# Single replacements in an antibody Fv against ribosomal protein uS17

The target is small ribosomal subunit protein uS17 from Candidatus Saccharibacteria.

Target sequence: MPKKFIAKVVSDKTDKTVQVNLVRRMTHPLYGKQYTNSRRLAVHDPKNVAQVGDLVEITEIRPVSATKRFALKRVVESGQGVVELKDEEAV

Starting heavy and light chains, each numbered sequentially: VH: QVQLQESGPGLVAPSQSLSITCTVSGFSLTDSRMNWVRQPPGKGLEWLGMIISEENIHYNSALKSRLSISKDNSKSQVFLKMNSLHTDDTARYYCARLQRGSKRYWGQGTTVTVSS VL: DIVLTQSPASLSASVGETVTITCRASGNINNLLAWYQQKQGKSPQLLVYYANSLKDGVPSRFSGSGSGTQYSLKINSLQPDDFGSYYCQHYYGGITFGGGTKLEIK

Here is the predicted structure of the unmutated complex.
Amino acid sequence: MPKKFIAKVVSDKTDKTVQVNLVRRMTHPLYGKQYTNSRRLAVHDPKNVAQVGDLVEITEIRPVSATKRFALKRVVESGQGVVELKDEEAV
Amino acid sequence: QVQLQESGPGLVAPSQSLSITCTVSGFSLTDSRMNWVRQPPGKGLEWLGMIISEENIHYNSALKSRLSISKDNSKSQVFLKMNSLHTDDTARYYCARLQRGSKRYWGQGTTVTVSS
Amino acid sequence: DIVLTQSPASLSASVGETVTITCRASGNINNLLAWYQQKQGKSPQLLVYYANSLKDGVPSRFSGSGSGTQYSLKINSLQPDDFGSYYCQHYYGGITFGGGTKLEIK
């Protein structure tokens, strides 16, 4: 069964594709402290349903392109507000 | 072919409720951001609310207490209900699929007059 | 909530003139802005999306521009069919319409 994830849409400027930020809480294998890991992913959205600020469910698919290995399953929650898009380097 | 058709009561008395049905064809409501927009005579467009799913319904904050939006995917219908009508609610009411990109669809609208 | 302030509210112009309509957002909307034309008695029709992308079939005399909080619709060489009302609409996290601009023949 394909794995399913919940992610937040951070870019929707490309036809039939959204960029999402997948945020996962991780446990450090050596020190046991929790930290946040995030990844920017391209998601296939052929009907242009999702938009910036939405919380979406995505699933793994057979690759549509070299970088697009996920598809939109559904919009979980629409964010009716401004989304801050910050690119921060790890320290 | 995409079509959206609003059907409403035409004339309604003040303090009563308004119910409008939007019947769609040519696309699935399951994957659609469906919106209600109204336009009073001689005035601009006012967004009323949006439904994506039963768990994702959003309303214009100024009107939220009087509005209810729902849909029936199997009947391809979207519903608008507005309570406690006032003469200022006289307008043309549109349903619209407003998703990002160039494929945006509007119904022709239905005129509702609130008058005693 | 993002507020769109559209100006002018009304505008008179002659066929052949060039006009510009502006739309100011109360916060950055990241070019997620559309322009609509509405003829009297008709539904709004999309002209421009993503601030500057023309919908297929819209004449090239229409152009959208702007970024951040400032956006414009320009109509070159006005034709009789261009008279009507124009609305901006943002779709950055939500939906709001500008107040509209009525374009009338002088």

All structures and binding outcomes here are computed predictions, and none comes from an experiment.

## Round 1: light N30T

Light N30, in CDR-L1, only grazes target L85. Replacing it with threonine is predicted to leave binding essentially unchanged, so the starting design remains the reference for comparison.

Threonine finds no lasting partner. Elsewhere, heavy R33 gains a hydrogen bond to target Q51, while light Y50 loses its bond to the backbone of target D12. The original asparagine probably contributes little.

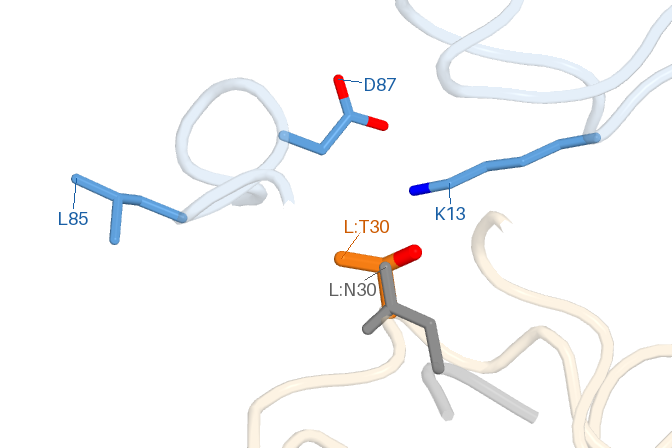
Light N30T, with the old side chain in gray, the new one in orange, and target K13, L85 and D87 in blue. Only one of the repeated predictions is pictured each time, with dashes for its possible hydrogen bonds; the discussion ignores those that don't recur across predictions.

## Round 2: light Y50W

In CDR-L2, light Y50 rests against target K13 and hydrogen bonds to the backbone of target D12. With tryptophan here, predicted binding is about the same, and the reference stands.

The larger ring lies against both residues but lacks the hydrogen bond. Light L32 gains contact with target V52, while heavy N56 loses its bond to target V76 and heavy Q99 its packing against target V49. These gains and losses may roughly cancel.

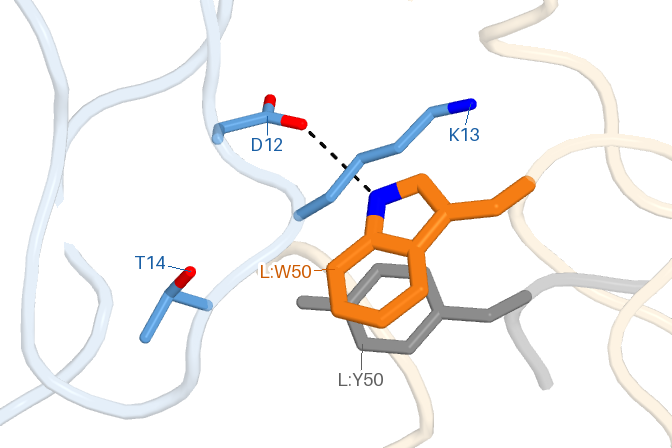
Light Y50W beside target D12, K13 and T14.

## Round 3: heavy R100N

Heavy R100, in CDR-H3, forms a salt bridge with target D45 and hydrogen bonds to target N48 and the backbone of target D12, T14, T17 and A50. It also packs against D12 and N48. Asparagine is predicted to weaken binding greatly and is not kept.

The variant cannot be placed reliably on the target. Arginine carries a positive, hydrogen-donating group on a long arm, and short, neutral asparagine probably cannot reach the same oxygens or offset the aspartate's charge.

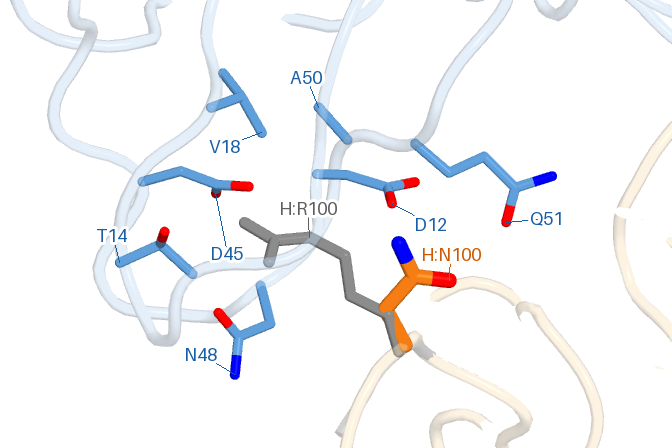
Heavy R100N laid onto the reference pose, among target D12, T14, D45, N48 and A50.

## Round 4: heavy H58T

Heavy H58, in CDR-H2, leans on target S78 and Q80. Threonine makes no appreciable difference to predicted binding, so histidine stays.

The smaller residue has no persistent contact, although light L32 now meets target V52. The histidine's packing appears dispensable.

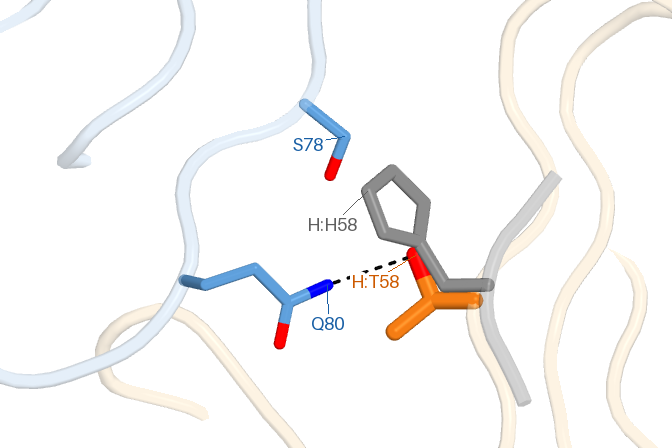
Heavy H58T with target S78 and Q80.

## Round 5: heavy N56H

Also in CDR-H2, heavy N56 hydrogen bonds to the backbone of target V75, V76 and S78 and lies against target E77. The replacement is predicted to weaken binding, and the reference keeps asparagine.

No dependable pose emerges from which to read new contacts. A compact amide can both donate and accept hydrogen bonds along an exposed backbone, and the bulkier histidine ring may not match that geometry.

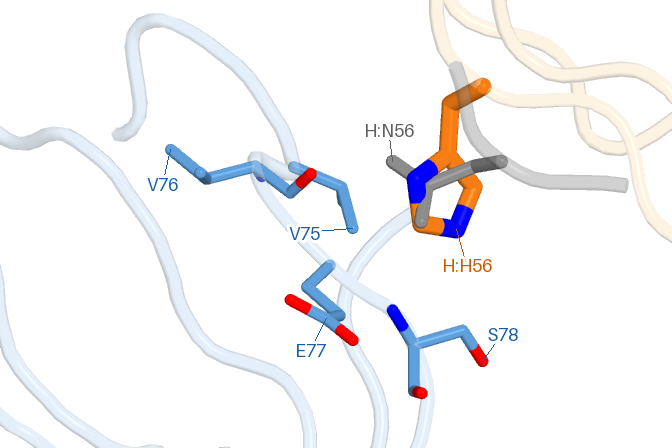
Heavy N56H alongside target V75, V76, E77 and S78.

## Round 6: heavy Q99E

Heavy Q99, in CDR-H3, hydrogen bonds to the backbone of target K47 and N48 and touches target V49. Glutamate is predicted to weaken binding sharply and is discarded.

The variant's placement is uncertain, but chemistry suggests a cause. Glutamate has nearly the shape of glutamine, yet its side chain cannot donate hydrogen bonds, and it would bring negative charge toward backbone carbonyl oxygens.

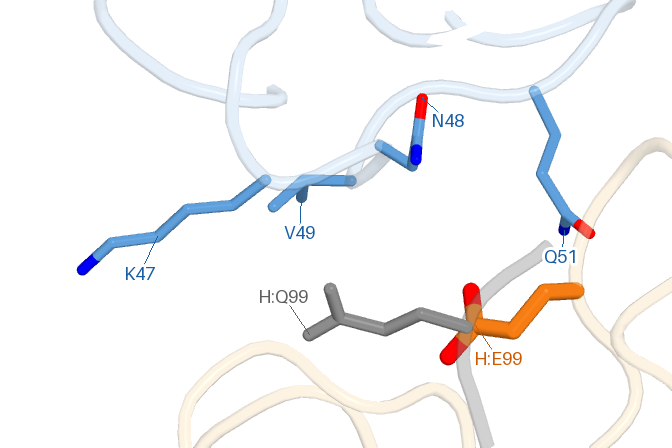
Heavy Q99E near target K47, N48, V49 and Q51.

## Round 7: heavy R33I

From CDR-H1, heavy R33 makes a salt bridge with target D54, hydrogen bonds to target S78 and the backbone of target V49, and packs against target V49 and Q51. Predicted binding is far weaker with isoleucine, so arginine is retained.

The modelled complex is too uncertain to assign contacts. A branched hydrocarbon supplies neither charge nor side-chain hydrogen bonds, which likely accounts for the loss.

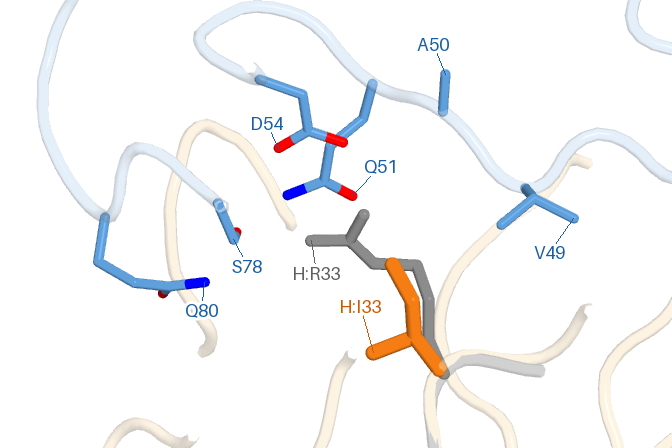
Heavy R33I laid onto the reference pose, with target V49, Q51, D54 and S78.

## Round 8: light N30D

Light N30, with its glancing contact to target L85, now becomes aspartate. Binding is predicted to stay much as it is, and the reference does not change.

The aspartate forms a salt bridge with target K13, while heavy Q99 loses its packing against target V49. An ion pair at the rim of an interface may gain little because water already solvates both charges well.

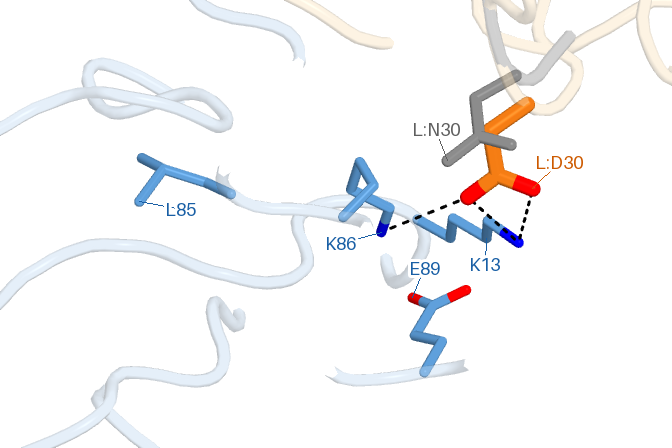
Light N30D with target K13, L85, K86 and E89.

## Round 9: heavy H58R

Arginine takes the place of heavy H58, which rests on target S78 and Q80. The predicted effect on binding is negligible, and the replacement is not carried forward.

The new side chain hydrogen bonds to the backbone of target S78, but heavy R33 loses its own bond to that serine. Together with the threonine result, this suggests a tolerant position.

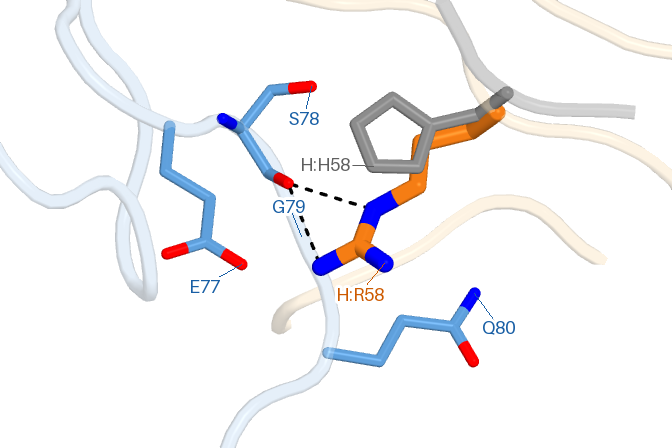
Heavy H58R beside target E77, S78, G79 and Q80.

## Round 10: heavy R100I

Isoleucine replaces heavy R100, the residue that pairs with target D45 and bonds to the surrounding backbone. This is predicted to weaken binding severely, leaving the reference in place.

No trustworthy pose is found. Since neither polar asparagine nor hydrophobic isoleucine can stand in, the site probably depends on arginine's combination of reach, charge and hydrogen bonding.

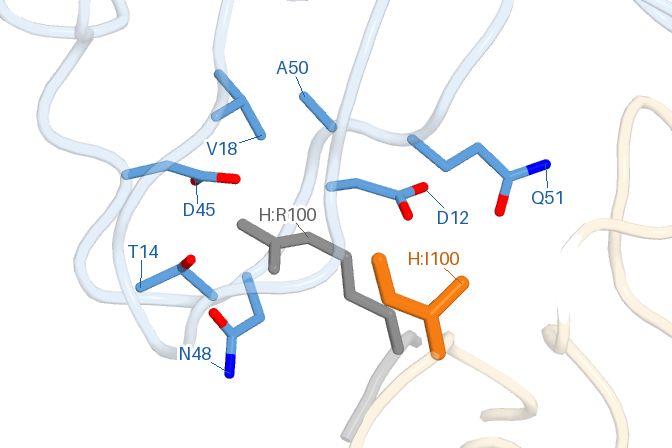
Heavy R100I laid onto the reference pose, among target D12, T14, D45, N48 and A50.

## Round 11: light Y91A

Light Y91, in CDR-L3, just brushes target Q51. Trimming it to alanine is predicted neither to strengthen nor to weaken binding noticeably, and the reference holds.

Alanine keeps the same faint contact, while heavy H58 stops packing against target Q80. The aromatic ring seems to add little.

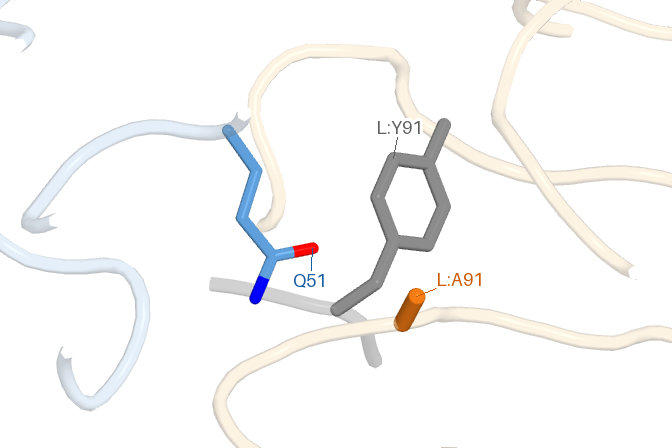
Light Y91A next to target Q51.

## Round 12: light L32M

Light L32, in CDR-L1, makes marginal contact with target D12. Methionine leaves predicted binding about level and is not adopted.

It too scarcely reaches D12, although the backbone of light Y91 gains a hydrogen bond to target Q51. Exchanging one nonpolar side chain for another presumably offers the aspartate nothing new.

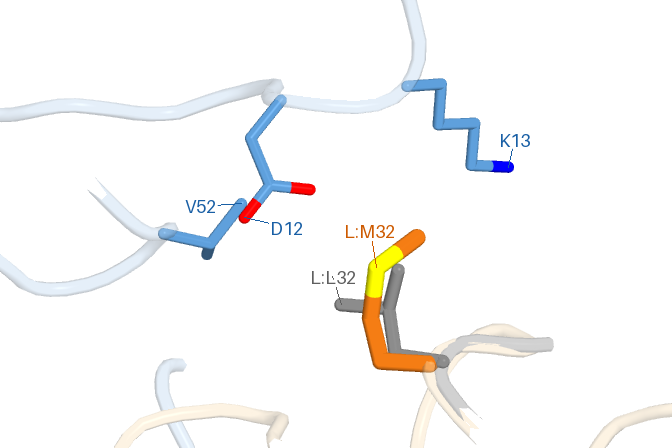
Light L32M with target D12, K13 and V52.

## Round 13: heavy I52L

Heavy I52, in CDR-H2, sits against target V75. Leucine is predicted to strengthen binding, and this variant becomes the reference.

Leucine touches both target V75 and V49, while heavy Q99 gives up its packing against the latter. Because leucine has the same volume as isoleucine but branches farther from the backbone, the gain probably reflects a better fit to these valines.

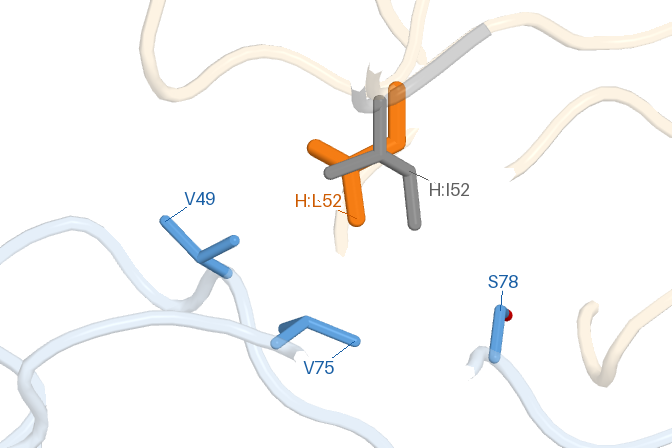
Heavy I52L near target V49, V75 and S78.

## Round 14: light Y91R

With heavy L52 in place, arginine replaces light Y91, which only skims target Q51. The change is predicted to strengthen binding greatly, making heavy I52L + light Y91R the reference.

Arginine forms a salt bridge with target D12, while light Y92 loses a contact with target V52. Alanine made no real difference here, so the benefit likely comes from the added charge more than from removing the ring. Target D12 also lies against heavy R100, which may make this ion pair more sheltered than the one made by light D30.

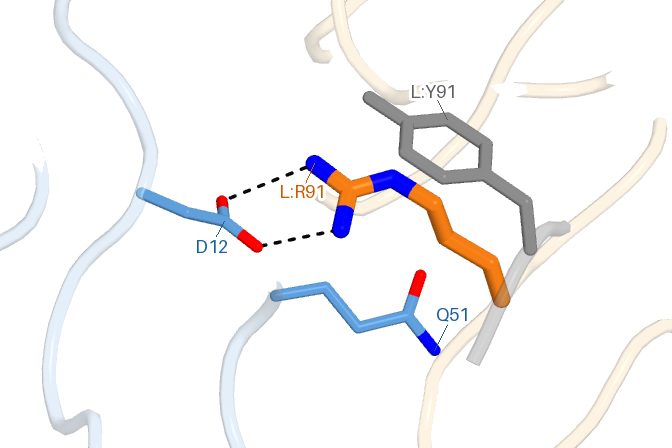
Light Y91R with target D12 and Q51.

## Round 15: light Y92R

Light Y92, the next residue in CDR-L3, lies against target V82. With arginine, predicted binding is comparable to that of the reference, which keeps tyrosine.

A hydrogen bond to the backbone of target V83 replaces the packing, apparently an even trade. This arginine finds no acidic partner.

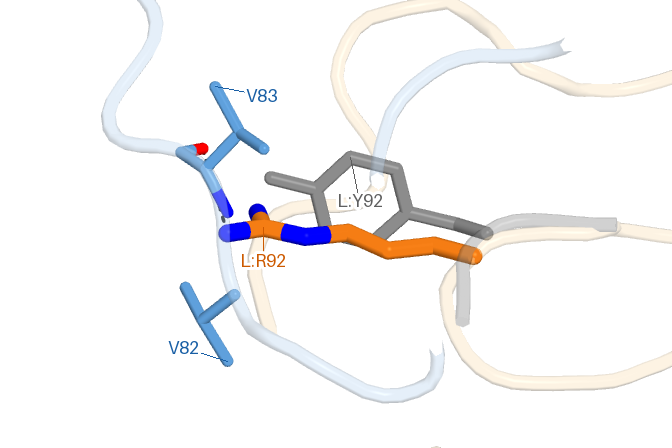
Light Y92R beside target V82 and V83.

## Round 16: heavy R33E

In the reference, heavy R33 still pairs with target D54, bonds to target S78 and the V49 backbone, and touches target Q51. Reversing its charge with glutamate is predicted to weaken binding drastically, so arginine stays.

The variant has no reliable bound arrangement. Glutamate would probably repel target D54, but uncharged isoleucine is also very costly, so losing the arginine's interactions may be explanation enough.

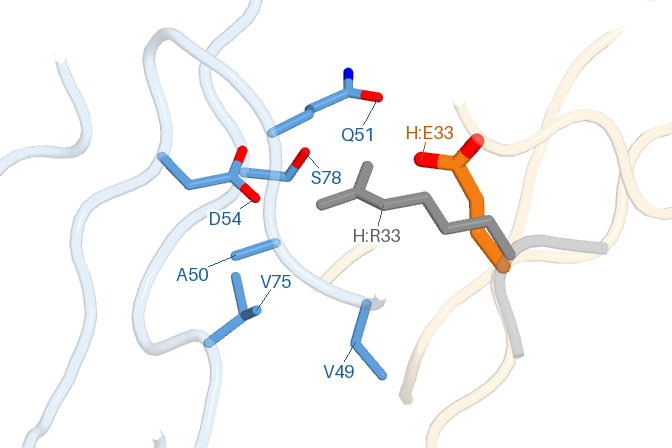
Heavy R33E laid onto the reference pose, with target V49, Q51, D54 and S78.

## The resulting design

The best design overall is heavy I52L + light Y91R. It is predicted to bind far more strongly than the starting Fv, and its interface is modelled with moderate confidence.

Final sequences: VH: QVQLQESGPGLVAPSQSLSITCTVSGFSLTDSRMNWVRQPPGKGLEWLGMILSEENIHYNSALKSRLSISKDNSKSQVFLKMNSLHTDDTARYYCARLQRGSKRYWGQGTTVTVSS VL: DIVLTQSPASLSASVGETVTITCRASGNINNLLAWYQQKQGKSPQLLVYYANSLKDGVPSRFSGSGSGTQYSLKINSLQPDDFGSYYCQHRYGGITFGGGTKLEIK

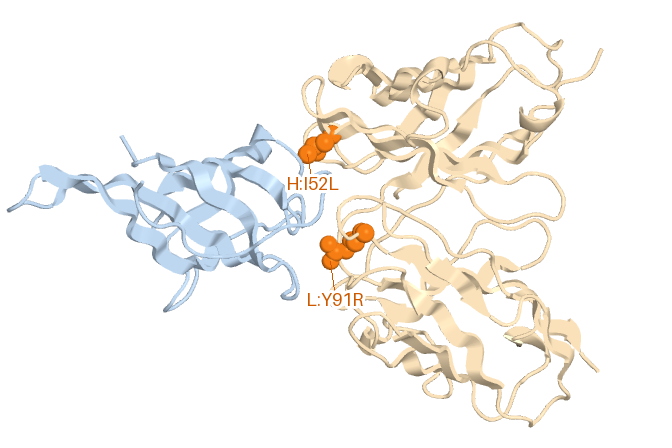
The whole final complex, with the target in pale blue, the binder in pale orange, and the side chains from heavy I52L + light Y91R as orange spheres.

## What this target wants from a binder

The predictions favor long, positively charged side chains facing the target's aspartates: heavy R100 at target D45, heavy R33 at target D54 and light R91 at target D12. They also favor neutral amides against the target's backbone, with heavy Q99 near target K47 and heavy N56 near target V76 and S78. At heavy position 52, beside target V75, leucine is preferred to isoleucine.

Light positions 30, 32, 50 and 92 and heavy position 58 accept the replacements tried without clear predicted benefit, even when a new salt bridge or hydrogen bond appears. The changes to avoid, by these predictions, are trading heavy R33 or R100 for a shorter side chain without positive charge, making heavy Q99 acidic, and putting a histidine ring in place of heavy N56.